Interviewer: The target is the DUF3303 domain-containing protein from Thermoplasma, or possibly one domain of it: MAFVIFKSKGDDENAINNFLQEDRVSRMTVLKRDGSMYGEDGTIYLFEGNDEAVNYVKSIKPASMVELDSKEAEKIYRKIKEENDNAEEGMGFVFG

The starting nanobody, numbered sequentially along its chain, is: QVQLQESGGGLVQAGGSLRLSCAASGSTSSIKAMGWYRQAPGKQRELVAVIAGRYTNYADSVKGRFTISRDNAKNTVYLQMDSLRPEDTAVYYCNAFDDSDGGTTYWGQGTQVTVSS

Designer: None of these binders has been made or tested, so every structure and binding effect is a prediction.

Interviewer: The first trial is Y55H+F97M+D99V. What do the old residues touch, and should these mutations go into affinity maturation?

Designer: The binder's Y55, in CDR2, lies against target N18, F19, E22 and I60 and hydrogen-bonds to the I60 backbone. In CDR3, F97 rests on target N55, Y56 and S59, while D99 forms a salt bridge with target R24 but sits against the like-charged E52. No, they are predicted to undermine binding badly. No reliable pose emerges, and the blame can't be divided, so the starting design remains the parent.

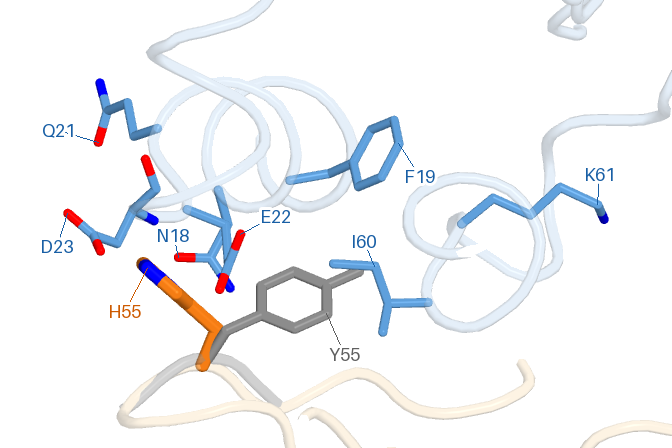
Y55H laid onto the parent's pose near target N18, F19, E22 and I60, with the old side chain gray, the new one orange and target residues blue. The close-ups each come from a single predicted structure, whose polar contacts are dashed; the discussion ignores those that don't recur across predictions.

Interviewer: Would D99S alone, replacing that aspartate between target R24 and E52, give me a better binder?

Designer: Yes, a better one by prediction, and it becomes the parent. Serine gives up the salt bridge but still touches E52. Relief from repulsion between two acids probably outweighs the lost pairing.

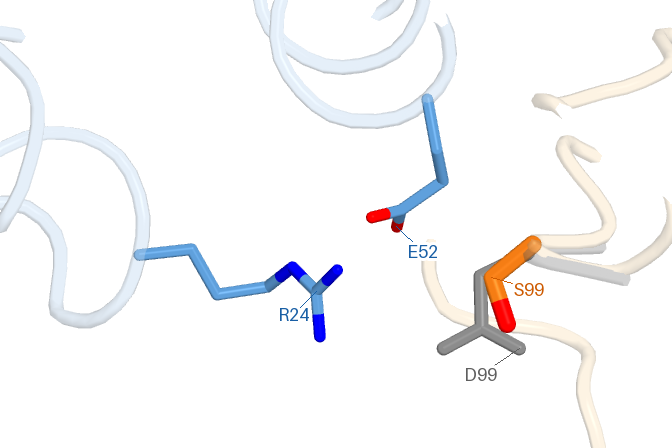
D99S beside target R24 and E52.

Interviewer: Next is F97Y+S99D+G102Y. F97 rests on target N55, Y56 and S59, S99 touches E52, and the backbone of CDR3's G102 hydrogen-bonds to E52 and N55. Plainly, does this help or harm?

Designer: It harms predicted binding severely. The variant has no dependable pose. Restoring the acid and replacing a flexible glycine are both suspects, but neither is isolated here.

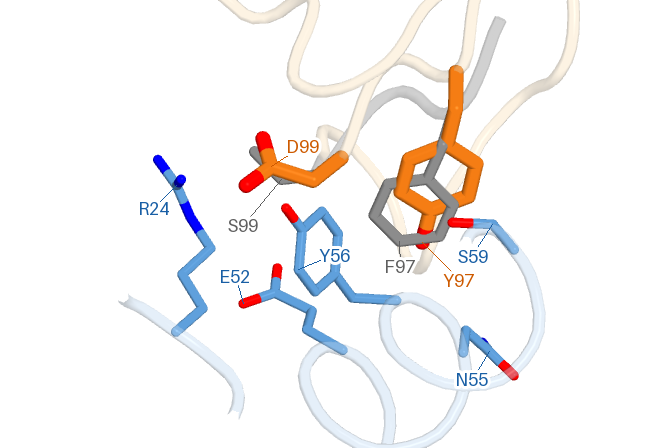
F97Y and S99D with target R24, E52, N55, Y56 and S59.

Interviewer: Does binding survive S99L, a larger residue where serine touches target E52?

Designer: No, it weakens sharply in the prediction. Leucine reaches both R24 and E52, but the binder's framework L47 loses target A63, and its K32 moves away from R24. A bulky, greasy side chain between charged residues may push the binder out of position.

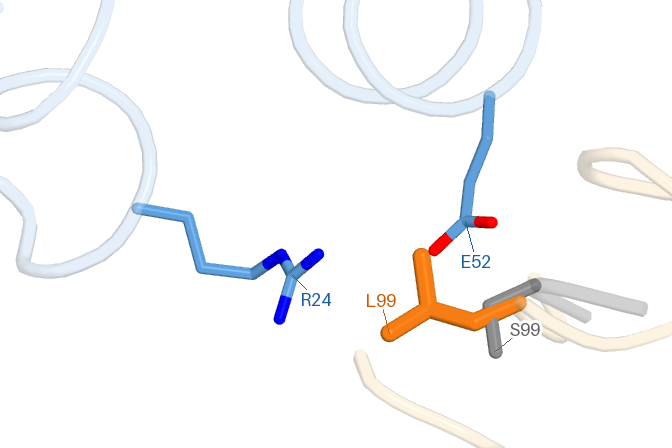
S99L beside target R24 and E52.

Interviewer: Could you tell me whether A59P+F97Y improves affinity? A59, in CDR2, only grazes target A63, and F97 sits on target N55, Y56 and S59.

Designer: Yes, predicted affinity improves, and this is the new parent. Y97 keeps the ring's packing and adds hydrogen bonds to the side chain and backbone of target E52. P59 settles against A63, and the binder's N57 gains a bond to the A63 backbone, though G102 loses its bond to E52. The tyrosine hydroxyl plausibly helps by satisfying the nearby acid, but proline may contribute too.

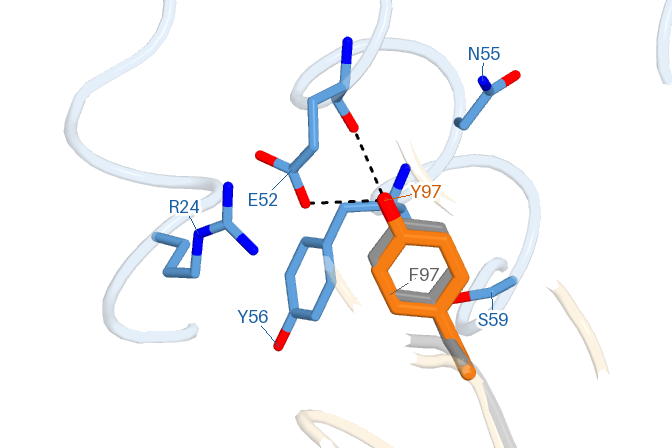
F97Y with target R24, E52, N55, Y56 and S59.

Interviewer: In the parent, S99 touches target E52 and G102 bonds through its backbone to target N55. Would swapping to S99P+G102V improve our hit?

Designer: No, it's a major predicted setback, with no convincing pose. Both mutations restrict the backbone, so CDR3 may be unable to take the shape it needs.

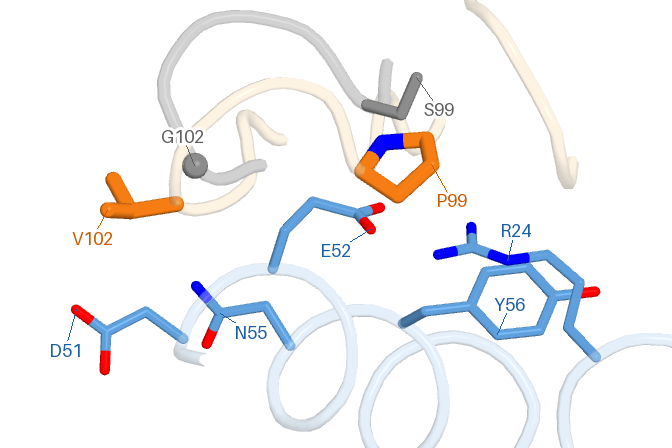
G102V and S99P laid onto the parent's pose near target R24, E52 and N55.

Interviewer: Should Y55G go into affinity maturation? That tyrosine covers target N18, F19, E22 and I60.

Designer: No, it seems to undermine modelled binding drastically. Without that side chain, no reliable pose is found. The broad ring probably anchors CDR2 on this partly hydrophobic patch, although glycine could also loosen the loop.

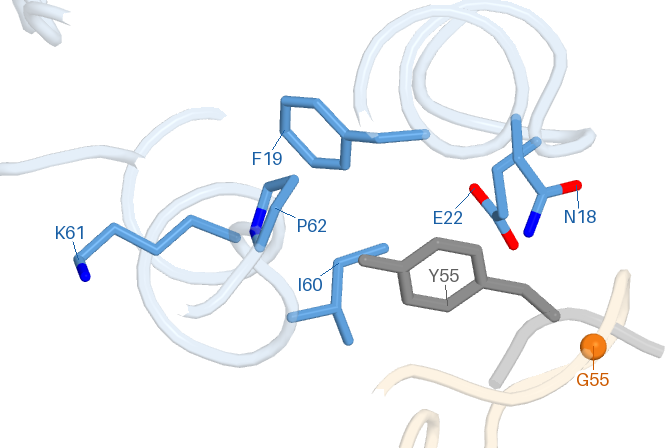
Y55G laid onto the parent's pose near target N18, F19, E22 and I60.

Interviewer: Now K32D+N57D+P59A. The binder's K32, in CDR1, leans on target Y56. Its N57, in CDR2, touches target P62 and bonds to the A63 backbone, and P59 rests on A63. Would ordering this give me a better binder?

Designer: Yes, the prediction is a better binder, and it becomes the parent. D32 keeps the Y56 contact and forms a salt bridge with target R24, though it also lies near E52. D57 holds asparagine's contacts, and A59 returns to grazing A63, so the proline appears dispensable. The charge reversal facing R24 is the likeliest explanation, but it isn't tried alone.

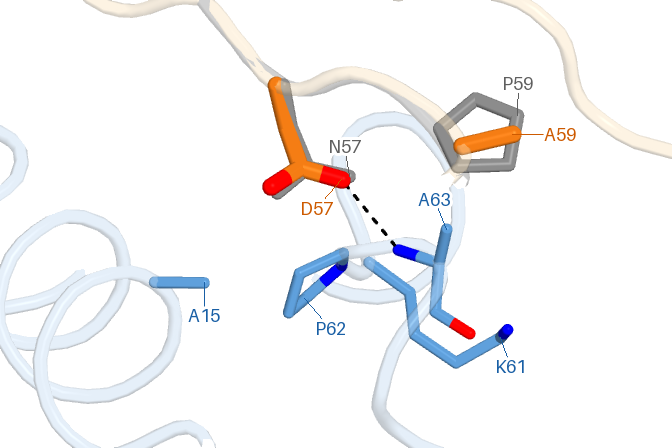
N57D and P59A near target A15, K61, P62 and A63.

Interviewer: Does S99G+G103E help or harm? S99 touches target E52, while G103, also in CDR3, just brushes E52 and N55.

Designer: It harms predicted binding greatly. E103 hydrogen-bonds to N55 and the E52 backbone, but brings its charge up against E52. G99 makes no lasting contact, and the binder's Y97 loses its bonds to E52. The new bonds may not repay the repulsion and those losses.

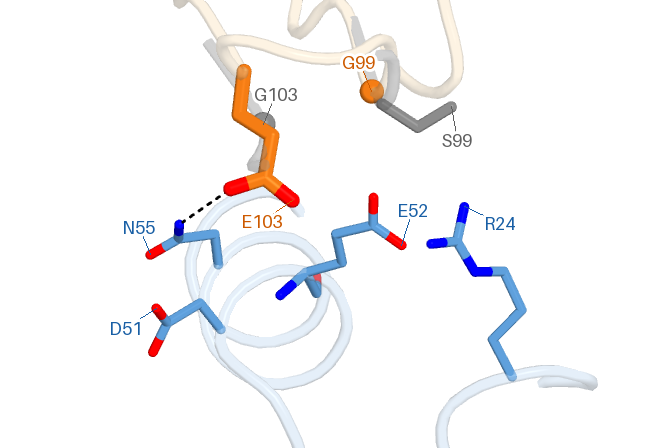
G103E and S99G with target R24, D51, E52 and N55.

Interviewer: Does binding survive Y55S+Y58S+G103D intact? Y55 covers the patch around target F19 and I60, CDR2's Y58 skims target A63, and G103 skims E52 and N55.

Designer: No, it weakens drastically in the model, leaving no trustworthy pose. Losing the Y55 ring could be enough, judging by Y55G, and another acid near E52 may add to the damage.

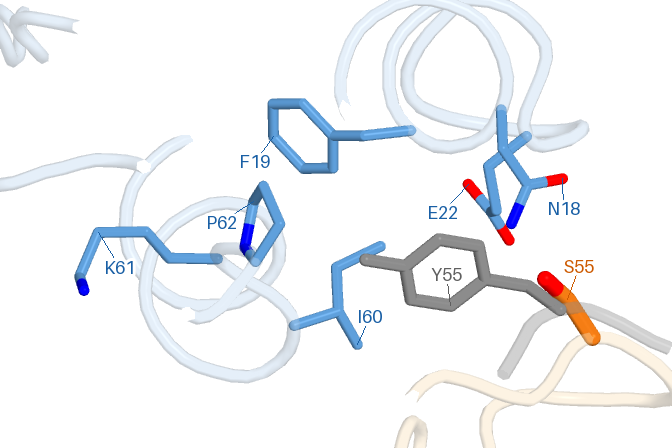
Y55S laid onto the parent's pose near target N18, F19, E22 and I60.

Interviewer: Y97 bonds to target E52 and lies on N55, Y56 and S59, and G102 bonds to that same N55. Does Y97R+G102N improve affinity?

Designer: No, predicted affinity drops steeply. Arginine forms a salt bridge with E52, bonds to its backbone and to N55, and still touches Y56, but it comes near the positive R24 and loses S59. N102 holds no steady contact, the pose shifts, and the binder's L47 leaves A63. A salt bridge seems a poor substitute for the ring's fit, though either mutation could cause the shift.

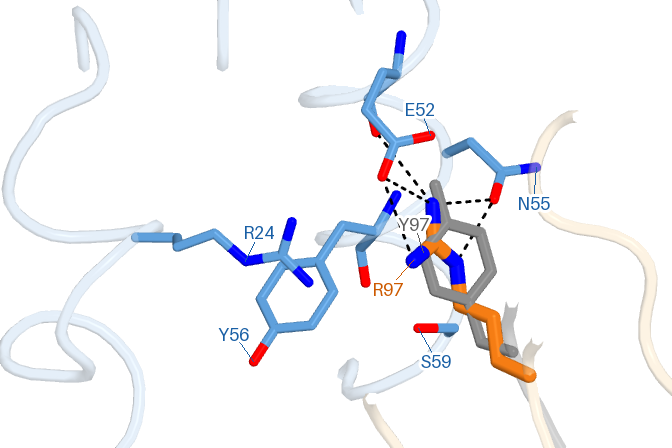
Y97R with target R24, E52, N55, Y56 and S59.

Interviewer: Would swapping to D32E+Y55K+S99G improve our hit? D32 pairs with target R24 and touches Y56, Y55 lies over F19 and I60, and S99 touches E52.

Designer: No, it's a large predicted setback, without a credible pose. Lysine probably can't supply tyrosine's flat surface, even with target E22 nearby. This tells us little about glutamate at 32 by itself.

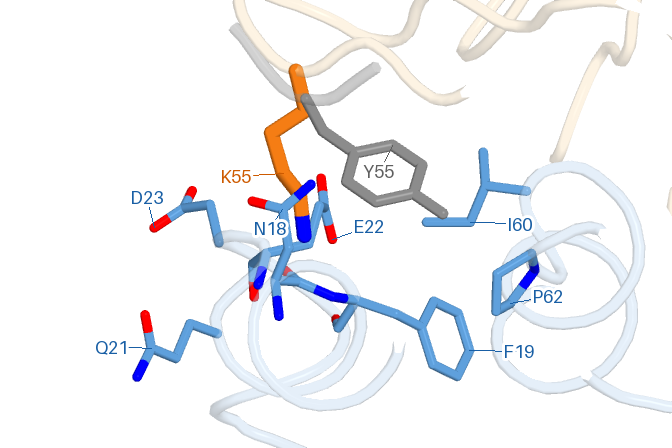
Y55K laid onto the parent's pose near target N18, F19, E22 and I60.

Interviewer: Should Y97I alone go into affinity maturation? It replaces the ring that spans target N55, Y56 and S59 and bonds to E52.

Designer: No, it is expected to undermine binding heavily. Isoleucine keeps only the Y56 contact. Elsewhere, the binder's A33, A52 and S99 pick up target Y56, E22 and R24 respectively, while its L47 loses A63 and T56 loses a backbone bond to N18. Hydrophobicity alone seems insufficient, since a short, branched side chain can't cover the helix as a ring does.

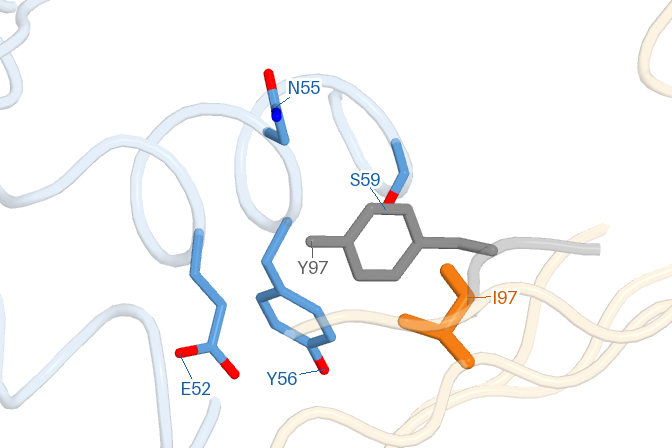
Y97I with target E52, N55, Y56 and S59.

Interviewer: Would ordering V50L+S99T+G102L give me a better binder? V50, in CDR2, contacts target I60, S99 touches E52, and G102 bonds to N55.

Designer: No, a much worse one by prediction. L50 still meets I60, and L102 keeps the N55 bond while adding contact with E52, but T99 leaves E52 and only brushes R24. The binder's D32 loses Y56, and Y97 loses its bond to the E52 backbone. Added bulk may disturb the fit, though the contacts don't single out a culprit.

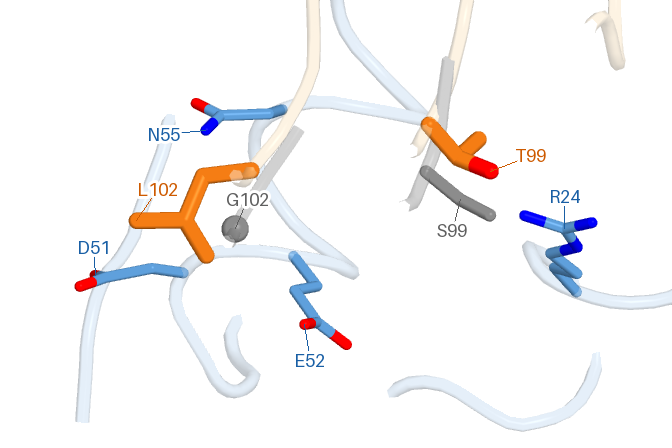
G102L and S99T with target R24, D51, E52 and N55.

Interviewer: Take Y55N+D57Y+S99R. Y55 covers target F19 and I60, D57 holds P62 and the A63 backbone, and S99 touches E52. Does it help or harm?

Designer: It harms predicted binding severely, and no pose is reliable enough to read contacts from. The missing ring at 55 is an obvious suspect, and the larger residues at 57 and 99 may not fit.

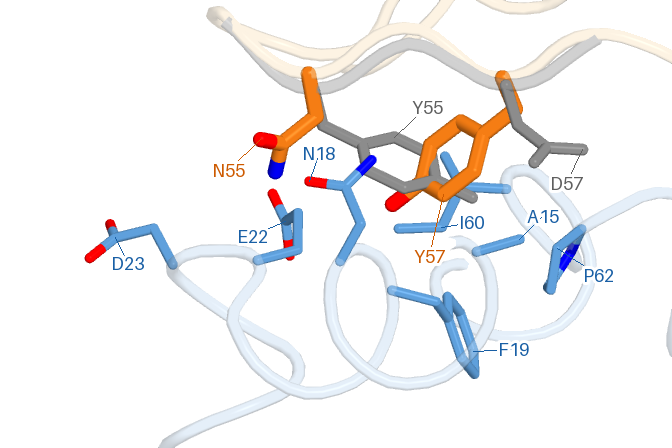
Y55N and D57Y laid onto the parent's pose near target N18, F19, I60 and P62.

Interviewer: Does binding survive Y55S+Y97E, changing the tyrosine on target F19 and I60 and the one on target N55, Y56 and S59?

Designer: No, modelled binding weakens drastically, with no settled pose. Both rings are gone, and glutamate would probably be repelled by target E52.

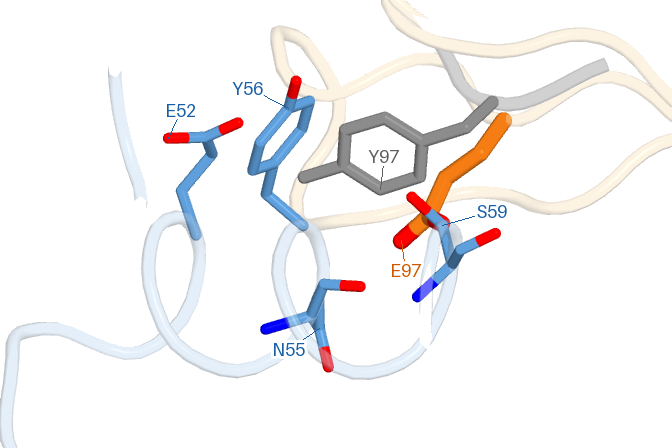
Y97E laid onto the parent's pose near target E52, N55, Y56 and S59.

Interviewer: Which design comes out best overall?

Designer: The one carrying K32D+N57D+F97Y+D99S. It is predicted to bind far better than the start, with a confidently modelled interface. Its sequence is: QVQLQESGGGLVQAGGSLRLSCAASGSTSSIDAMGWYRQAPGKQRELVAVIAGRYTDYADSVKGRFTISRDNAKNTVYLQMDSLRPEDTAVYYCNAYDSSDGGTTYWGQGTQVTVSS

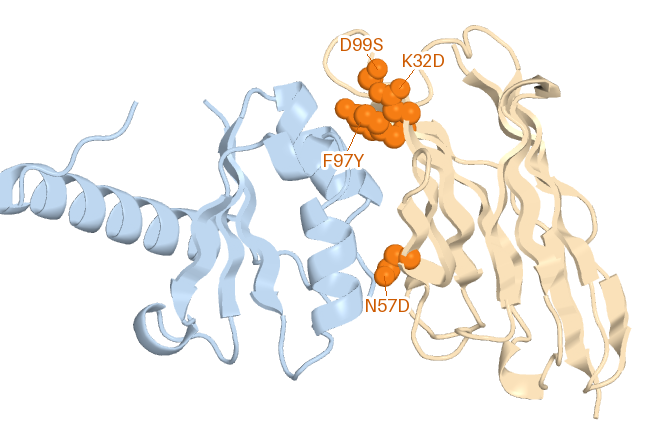
The final complex, with the target pale blue, the binder pale orange and the side chains that differ from the start as orange spheres.

Interviewer: What does this target want from a binder?

Designer: The predictions favor two aromatic anchors: tyrosine at binder position 55, over target N18, F19, E22 and I60, and tyrosine at 97, lying on N55, Y56 and S59 and bonding to E52. They favor an acid at 32 to meet target R24, and a small, neutral serine at 99 beside E52.

In support, the binder's V50 touches target I60, T56 bonds to N18, D57 holds P62 and A63, and framework L47 and K63 meet A63 and D12 respectively. Glycines at 102 and 103 look safest, though they are only ever changed alongside other residues.

The predictions argue against removing either ring, adding bulk at 99, or pressing a CDR3 acid against E52. Extra contacts or a new salt bridge don't appear to pay when they come at the cost of the existing fit.